# Binding a Nucleoside 2-Deoxyribosyltransferase: A Study in Side-Chain Changes

The target is a nucleoside 2-deoxyribosyltransferase from an unclassified *Mesorhizobium*, a member of an enzyme family that transfers deoxyribose between nucleobases. The binder is a 63-residue minibinder.

Target sequence: MNAKIYLAGPDVFSAKSFELGEKKKEICSKYGLVGLYPTDVIKYDRPLSRFEQGLYAYDTMETAMNECDAAIVNMTPYHGPSMDAGSAFEMGYMRAQNKPIFAYSNDGRLFAERVVGFWDGKITIRDTGDREDPQGMQVEEHDMIDNLMMASAVARSTGVLVSGHTNPTDIYTALEYFERCVELAANWFRRIK

Starting binder sequence: SFNFIKIKIDDEEALEDTLEEVEEELEEAEKSDDEDAEEDKDRLEAIKEVVEDALEDVREKKQ

Predicted complex (target, then binder):
């Protein structure tokens, strides 16, 4: 039986989403895995309001996650210095079911570096020694690629995060690190029962 | 036990360091009678295989 892998990430928001989804599923198949790309299972075949479409998509994604054996999560920052919020939710959902979380990022910077960059270096230092952004919020610093909840969920699951240099023009389309996650997942299900 | 292994897929030196770390953790797991030692060995073997494949790829690109 081939393991089914939930493919989480901001990929679904790309203009190239269909092409990315097909490539990701093809890579999964190459390693004997079945990739589930979230938008493939969402079909608006009757009129729905925008709100109703959101509820339907959530219900459909929840069902899809329940049917998967693992997740591969694209943690590349989206709409800010952190990963896609929807993907973070999906990571937590699958983690709570004790399913393995394989993760990658096409942005290798630590979270604190991303936040500092987001604010163009306009960071101050509190009396506590903590760094503070222009809105008075602490800069989280745990030497993690993202917020401690998401990075820790990966650490407490598979313990591996794949990242490296990615050409800025390819940050949302590069699949080299995704493929390493697929390879790891294949090895995982072959060795760990 | 290992807590977190970051794989920098395009960096031969970093991959060599990671492989060394994985092999050290495997040696520790093999000596351990801890109840999670067998699972740790399985995880580390899966990781090792990916690191080795990545090293092979980086070295081939340099040739």
């Amino acid at each position: 039986m081939n393991a089914k892998i939930y493919l989480a990430g901001p990929d679904v928001f790309s203009a190239k989403s269909f092409e990315l989804g097909e490539k990701k599923k093809e890579i999964c198949s190459k390693y004997g895995l079945v990739g589930l790309y979230p938008t493939d299972v969402i079909k608006y075949d009757r009129p729905l309001s925008r709100f109703e479409q959101g509820l339907y998509a959530y219900d459909t994604m929840e069902t899809a996650m329940n049917e998967c054996d693992a997740a591969i999560v694209n943690m590349t920052p989206y709409h800010g210095p952190s990963m896609d919020a929807g993907s973070a939710f999906e990571m937590g959902y699958m983690r709570a079911q004790n399913k393995p979380i394989f993760a990658y990022s096409n942005d290798g910077r630590l979270f604190a570096e991303r936040v500092v960059g987001f604010w163009d270096g306009k960071i101050t230092i509190r009396d506590t020694g903590d760094r503070e952004d222009p809105q008075g919020m602490q800069v989280e610093e745990h030497d993690m690629i993202d917020n401690l909840m998401m990075a820790s969920a990966v650490a407490r699951s598979t313990g591996v995060l794949v990242s490296g240099h990615t050409n800025p023009t390819d940050i949302y389309t590069a699949l080299e690190y995704f493929e390493r996650c697929v390879e790891l997942a294949a090895n995982w299900f072959r060795r760990i029962k | 036990s290992f807590n977190f292994i970051k794989i920098k897929i395009d960096d031969e030196e970093a991959l060599e360091d990671t492989l060394e770390e994985v092999e050290e953790e495997l040696e520790e797991a093999e000596k351990s009678d801890d109840e999670d030692a067998e699972e740790d060995k399985d995880r580390l073997e899966a990781i090792k295989e990916v690191v080795e494949d990545a090293l092979e790829d980086v070295r081939e690109k340099k040739q």

The site on the target combines several surfaces. One helix offers A151, V154 and A155. A strand, V160 to S163, follows the loop residues T158 and G159. A second helix, running from E176 to R191, mixes acids (E176, E183) with arginines (R180, R190, R191) and also carries Y177, L184, N187 and W188. The binder has a short N-terminal strand with loops on either side, then two helices.

Structures and outcomes alike are a prediction model's opinion of the interface, not laboratory measurements. For the starting design, the model settled on no definite placement against the target, so its contacts cannot be read. Each variant below is built on the running best and compared with it.

## 1. D53S

This variant replaced the aspartate at position 53, in the binder's helix 2, with serine. The predicted effect was close to nil, and the starting design remained the running best. In the variant's model, S53 hydrogen-bonded to the target's R180 and E183. Serine is small, polar and uncharged, so it can plausibly sit beside a base and an acid at once. With no readable contacts for D53, what the change gained or lost there stays unknown.

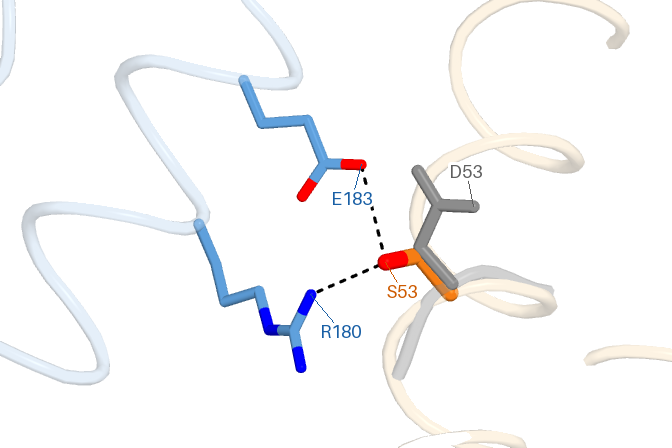
Close-up of D53S, with the old side chain in gray, the new one in orange and the target's R180 and E183 in blue. Dashes in these pictures mark polar contacts in a single prediction; the discussion ignores those that don't recur across predictions.

## 2. F4Y

Here the phenylalanine at position 4, in the binder's N-terminal loop, became tyrosine, which keeps the ring and adds a hydroxyl. The variant scored below the running best and was not carried forward. Neither version had a trustworthy placement, so the contacts do not explain the fall. One possibility is that the added polar group was unwelcome where a purely nonpolar ring had been.

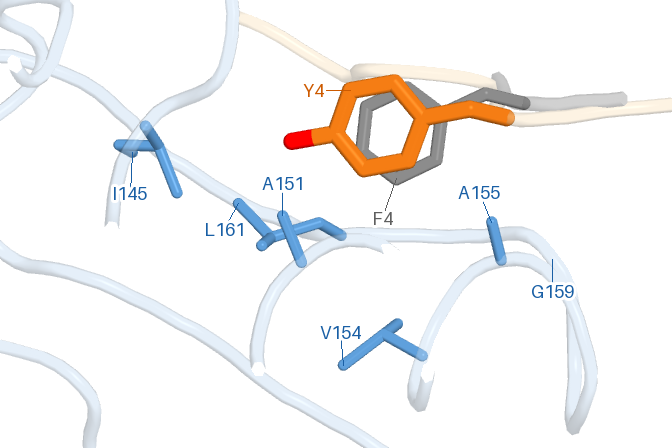
Close-up of F4Y, with the target's I145, A151, V154, A155, G159 and L161.

## 3. F2V/F4P/A54L

Two changes fell in the N-terminal loop, where valine replaced F2 and proline replaced F4; the third put leucine in place of A54 in helix 2. Predicted affinity fell, and the running best stood. Both loop changes removed an aromatic ring, while A54L added bulk to the helix. No contacts could be read before or after, so the loss cannot be assigned to any one of the three.

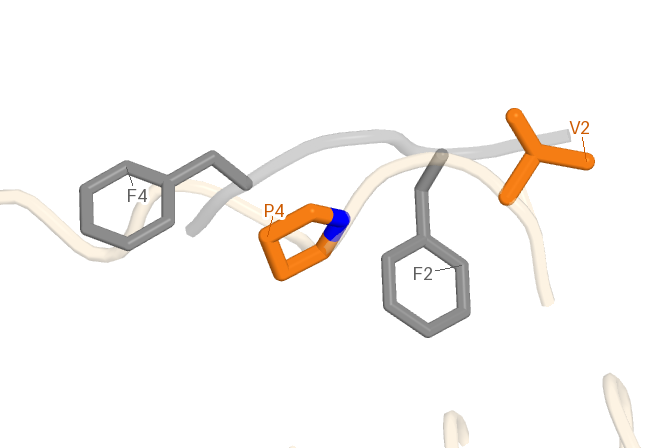
Close-up of F2V and F4P, with the old binder laid onto the new pose and no target residue near enough to draw.

## 4. R43K

Arginine 43, in helix 2, was exchanged for lysine, one positive charge for another. The modelled interaction got stronger, and this variant became the running best. K43 lay against the target's W188 and I192. Lysine's long hydrocarbon chain can cover nonpolar surface, which suits those neighbors. Why it should outdo arginine is less clear, since the earlier contacts were unreadable.

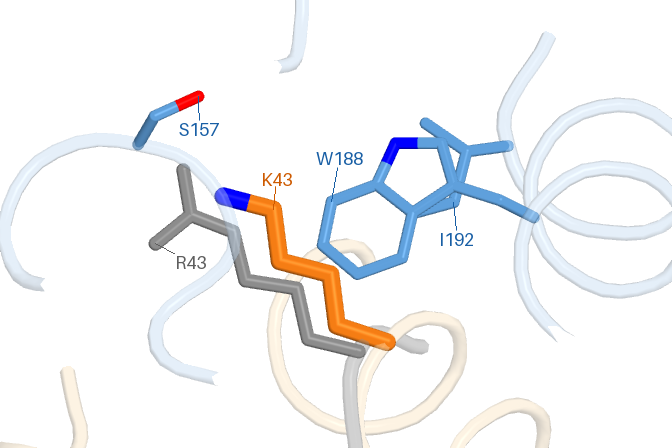
Close-up of R43K, with the target's S157, W188 and I192.

## 5. F4Y/D42Q/E49Y

This variant joined tyrosine at position 4 to two changes in helix 2, glutamine for D42 and tyrosine for E49. It scored below the running best, which was kept. In that design, F4 rested on the target's A155, G159 and L161, and D42 on R191 and I192. E49 did more, with a hydrogen bond to N187 and salt bridges to R190 and R191. The variant had no reliable placement. Removing two negative charges from a surface rich in arginine probably hurt, though the three changes were not separated.

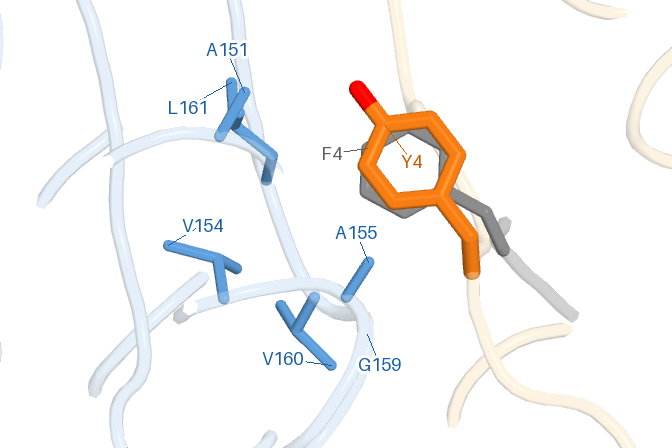
Close-up of F4Y, with the target's A151, V154, A155, G159, V160 and L161.

## 6. D10G/D53I/D57L

Three aspartates were replaced together: D10, in the loop after the strand, by glycine, and D53 and D57, in helix 2, by isoleucine and leucine. The predicted effect was strongly negative, so the running best was unchanged. D10 had only grazed the target's G164, H165 and Y177. D53 sat against E183, acid beside acid, while D57 formed a salt bridge with R180. Leucine cannot replace that salt bridge, a likely part of the loss. The variant's own contacts were unreadable, and the three effects remain entangled.

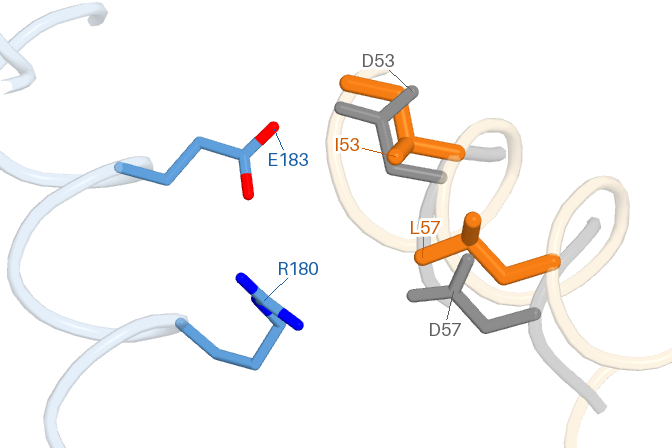
Close-up of D53I and D57L, with the target's R180 and E183.

## 7. I9T/E39D/D42M/E45M

Threonine replaced I9 in the loop after the strand; in helix 2, E39 became aspartate, and D42 and E45 both became methionine. Predicted affinity was about level, and the running best was retained. T9 gained a backbone-to-backbone hydrogen bond with the target's S163 but no longer touched V162 or E176, keeping Y177 and R180. M42 kept I192 and lost R191, M45 still lay on R191, and E39's slight contact with I192 vanished. These modest gains and losses may have canceled out.

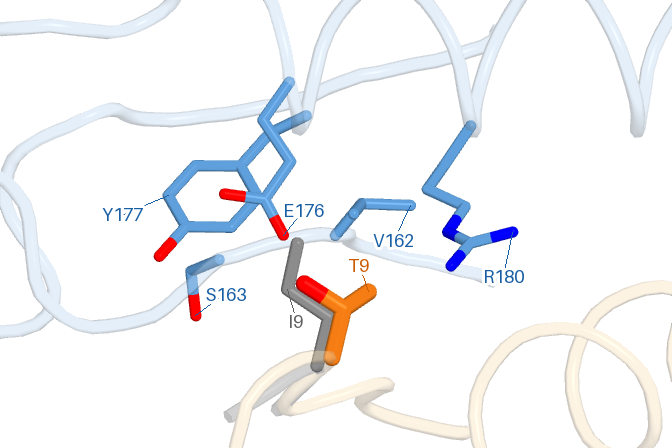
Close-up of I9T, with the target's V162, S163, E176, Y177 and R180.

## 8. D42V/K43Q/A46D/D57E

All four changes were in helix 2: valine for D42, glutamine for K43, aspartate for A46 and glutamate for D57. The variant scored below the running best and was set aside. Before the change, K43 covered W188 and I192 of the target, D42 met R191 and I192, and D57 paired with R180. A46 nestled against N187 and W188, its backbone hydrogen-bonded to N187. A larger, charged side chain in that close-fitting spot is a plausible source of trouble. Still, no pose was dependable enough to show it, and any of the four could be responsible.

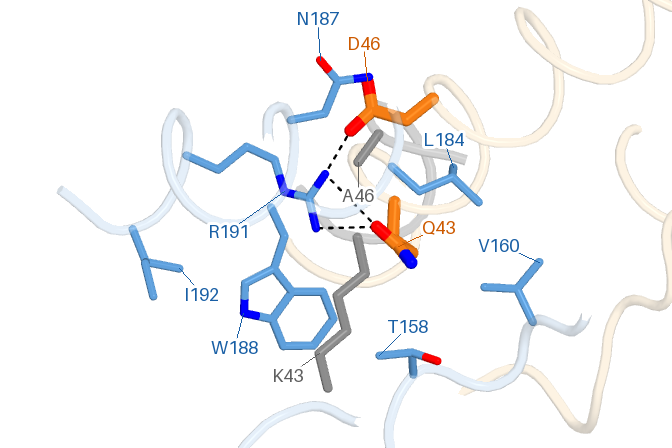
Close-up of K43Q and A46D, with the target's T158, V160, L184, N187, W188, R191 and I192.

## 9. F4M/I9V

Methionine replaced F4 and valine replaced I9, one on each side of the binder's strand. Predicted affinity rose by a large margin, and this variant became the running best. M4 touched the target's V154, A155, G159 and V160, where F4 had met A155, G159 and L161. V9 lost V162 but kept E176, Y177 and R180, and added a backbone hydrogen bond with S163. D42 gave up its contact with R191. Methionine's flexible, nonpolar chain may conform well to this surface, but the two changes share the credit.

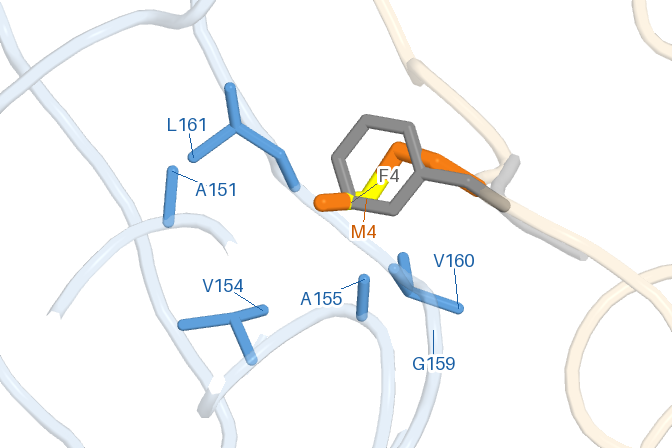
Close-up of F4M, with the target's A151, V154, A155, G159, V160 and L161.

## 10. V9M

A single change put methionine at position 9, in the loop after the strand. The modelled interaction got weaker, and V9 was retained. M9 kept the backbone hydrogen bond with the target's S163 and the contacts with Y177 and R180, losing only E176. Nearby, D10 moved away from the acidic E176, touched G164 and H165, and hydrogen-bonded to H165's backbone; E49 lost its packing against N187. Much of this looks favorable, so the contacts do not account for the fall. Methionine's greater length may simply fit less well here.

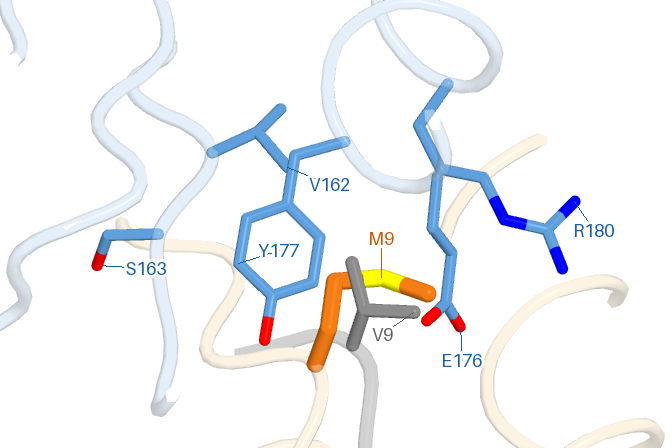
Close-up of V9M, with the target's V162, S163, E176, Y177 and R180.

## 11. K8E/I47V/D53H

Glutamate replaced K8 at the end of the strand, while in helix 2 valine replaced I47 and histidine replaced D53. This variant scored above the running best and took its place. H53 hydrogen-bonded to the target's E183, where D53 had set one acid against another; easing that repulsion is a reasonable explanation for some of the gain. E8 lightly touched S163, G164 and H165, and V47 made slight contact with V160 and L184. D42 regained R191, while E49 lost its packing against N187. The three contributions were not isolated.

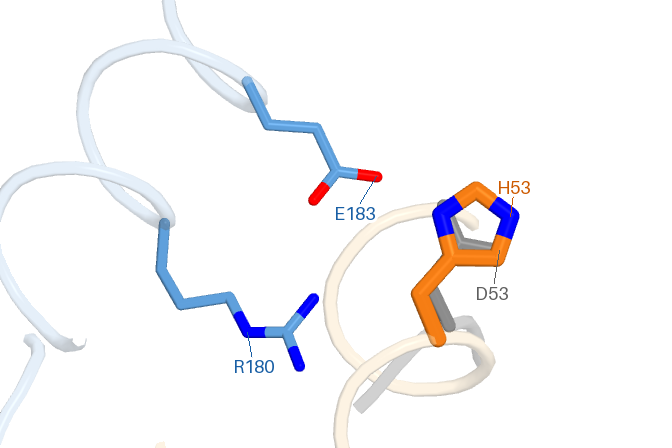
Close-up of D53H, with the target's R180 and E183.

## 12. N3G/D42L

Glycine replaced N3 in the N-terminal loop, and leucine replaced D42 in helix 2. The prediction hardly moved, and the running best carried on unchanged. G3 brushed the target's A155 and G159, where N3 had brushed A155 alone. L42 stayed against R191 but lost I192. Leucine can lie along the nonpolar part of an arginine side chain, which may be why losing the acid cost little.

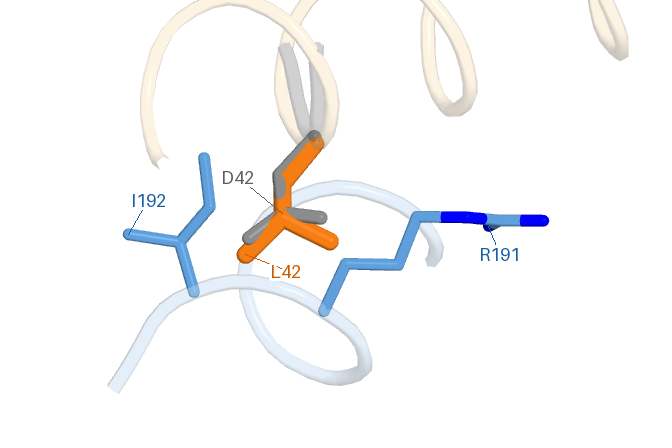
Close-up of D42L, with the target's R191 and I192.

## 13. D11V/E49D

Valine replaced D11, in the loop before helix 1, and aspartate replaced E49 in helix 2. Predicted affinity fell sharply, leaving the running best in place. D11 had lain against the target's H165. E49 had hydrogen-bonded to N187 and formed salt bridges with R190 and R191. Aspartate keeps the charge but is shorter, so it may not reach as well. The variant had no reliable pose, and D11V may share the blame.

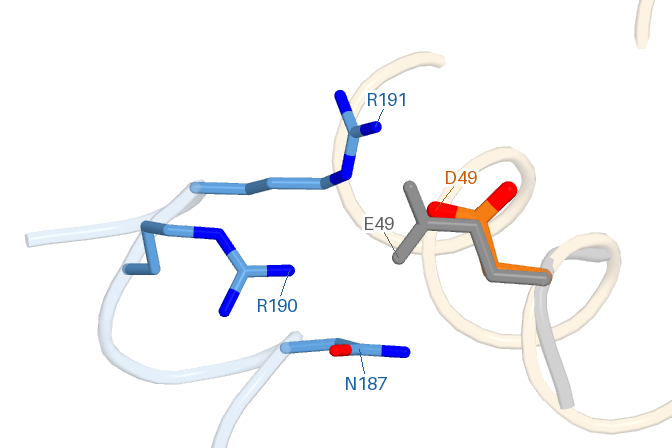
Close-up of E49D, with the variant laid onto the earlier design's pose and the target's N187, R190 and R191.

## 14. N3K/M4I

Two neighbors in the N-terminal loop changed, N3 to lysine and M4 to isoleucine. The variant scored far below the running best and was dropped. I4 touched only the target's A155 and L161, while M4 had covered V154, A155, G159 and V160. K3 exchanged a light contact with A155 for one with G159, and A46 lost W188. Isoleucine is nonpolar too, so its branched, shorter shape may be the drawback, although N3K cannot be excluded.

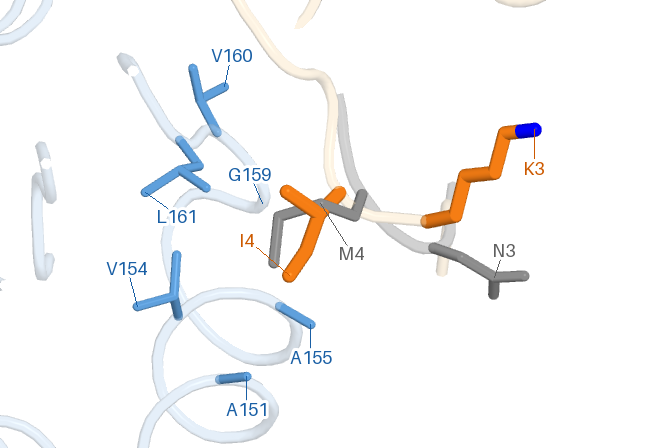
Close-up of N3K and M4I, with the target's A151, V154, A155, G159, V160 and L161.

## 15. M4Q/D57E/K61I

Glutamine replaced M4 in the N-terminal loop; in helix 2, glutamate replaced D57 and isoleucine replaced K61. The predicted effect was heavily negative, and the running best was kept. Q4 held only G159 of the target's four residues there. E57 preserved the salt bridge with R180, but K61's salt bridge with E176 was gone, as isoleucine carries no charge. D42 also lost R191. A polar group on a nonpolar patch and a missing ion pair are both plausible causes, not separated here.

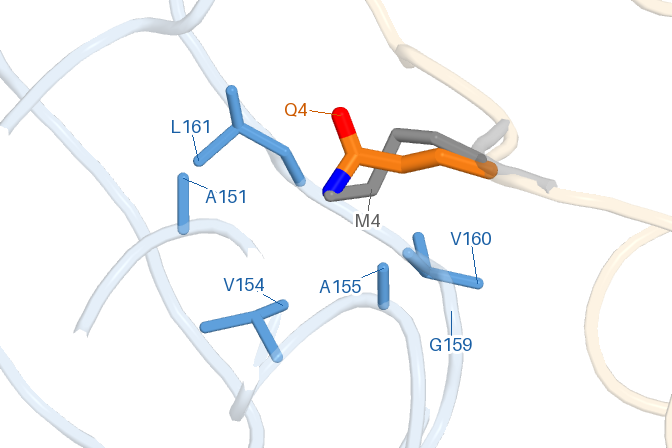
Close-up of M4Q, with the target's A151, V154, A155, G159, V160 and L161.

## 16. K6V/V47W/H53N

Valine replaced K6 in the strand, and in helix 2 tryptophan replaced V47 and asparagine replaced H53. The modelled interaction became much weaker, so nothing was carried forward. K6 had lightly touched the target's L110, L161 and S163, V47 had made slight contact with V160 and L184, and H53 had hydrogen-bonded to E183. Tryptophan is far larger than valine and may not fit beside V160 and L184. With no dependable pose, that remains a guess, and the other two changes may matter as much.

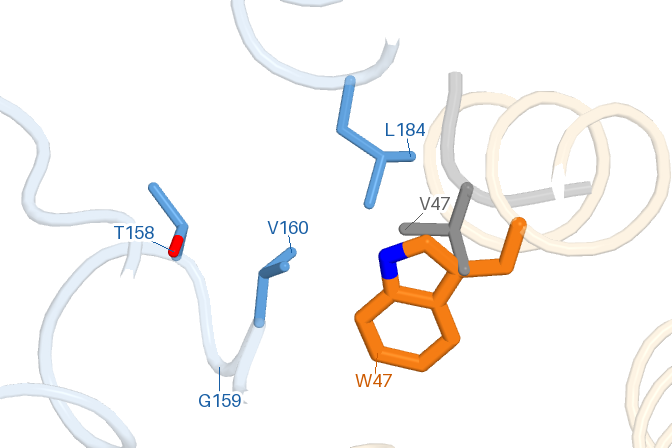
Close-up of V47W, with the target's T158, G159, V160 and L184.

## 17. I7V/E45Q/A54I/D57Y

The strand's I7 became valine, and three helix 2 residues changed: E45 to glutamine, A54 to isoleucine and D57 to tyrosine. Predicted affinity dropped steeply, and the running best held. I7 had rested on the target's V160 and V162, with backbone hydrogen bonds to L161 and S163. E45 had lain on R191, A54 had just reached R180, and D57 had formed a salt bridge with R180. Tyrosine is uncharged at ordinary pH and cannot keep that ion pair. The variant's contacts were unreadable, and the share of each change is unknown.

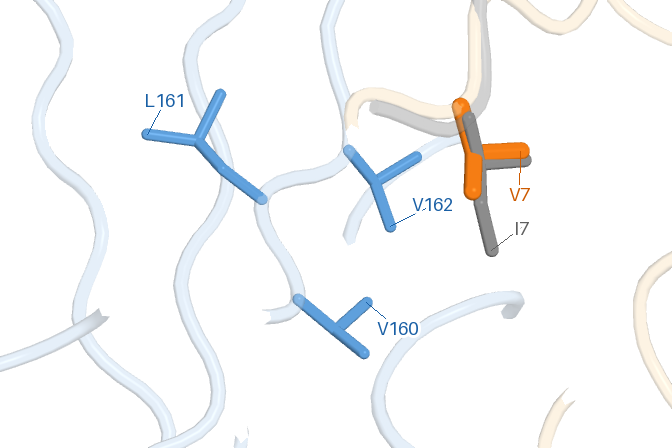
Close-up of I7V, with the target's V160, L161 and V162.

## 18. F2W/E21Q/D42L/K62N

Tryptophan replaced F2 in the N-terminal loop, glutamine replaced E21 in helix 1, and in helix 2 leucine replaced D42 and asparagine replaced K62. The variant scored above the running best and succeeded it. W2 still lay on the target's G159 and added a hydrogen bond from its side chain to that residue's backbone, something phenylalanine cannot offer. L42 kept R191 and lost I192, M4 gained L161, and E45 gained a salt bridge with R191. Positions 21 and 62 had no lasting target contact before or after. The gain belongs to the set, though the new tryptophan bond is a plausible contributor.

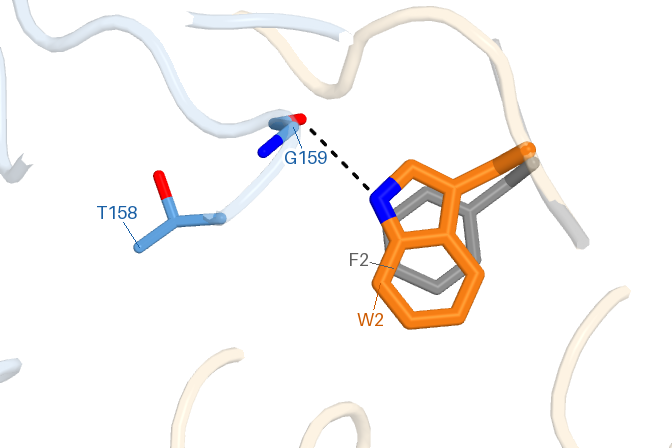
Close-up of F2W, with the target's T158 and G159.

## The Overall Best

The overall best is the F2W/E21Q/D42L/K62N variant, which also carries the earlier changes F4M, K8E, I9V, R43K, I47V and D53H. Its predicted affinity is far above the starting design's, and the model places it with confidence.

Overall best binder sequence: SWNMIKIEVDDEEALEDTLEQVEEELEEAEKSDDEDAEEDKLKLEAVKEVVEHALEDVREKNQ

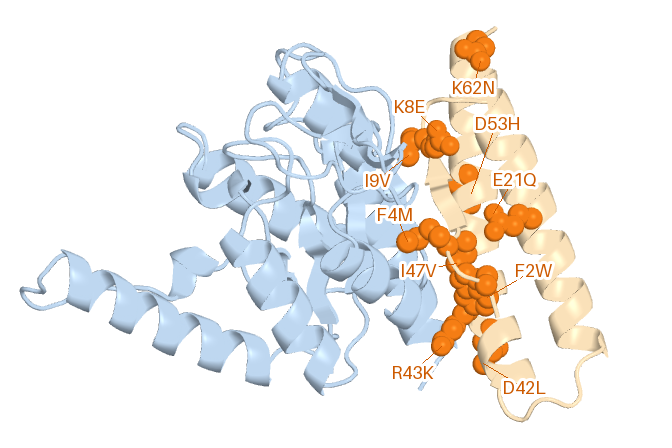
The whole complex, with the target in pale blue, the binder in pale orange and the side chains that differ from the start as orange spheres.

## What This Target Wants from a Binder

The predictions favor a binder that pairs a nonpolar N-terminal segment with a charged helix. Along the segment, I5, I7 and V9 share backbone hydrogen bonds with the target's G159, L161 and S163. Position 9 is best kept to a modest side chain, as methionine alone lowered the prediction. Position 4 needs a flexible nonpolar chain: methionine came with the largest gain, tyrosine alone did worse than phenylalanine, and proline, isoleucine and glutamine appeared only in losing sets. At position 2, tryptophan looks best, though it was tested in company.

In helix 2, charges should answer the target's own. E45 and E49 face R191, with E49 also reaching R190; D57 pairs with R180, and K61 with E176. Replacing E49, D57 or K61 always accompanied a loss, but never alone, and E45 tolerated methionine in one set. Lysine at 43, favored on its own over arginine, covers W188 and I192. Histidine at 53 is preferred near E183, where a second acid would sit poorly. Position 42 is more forgiving, accepting leucine against R191.

Small residues suit positions 46 and 54, and valine suits 47; larger replacements there appeared only in losing sets. The things to avoid, then, are polar groups at position 4, lost or mismatched charges along helix 2, and bulk where the helix runs close to the target.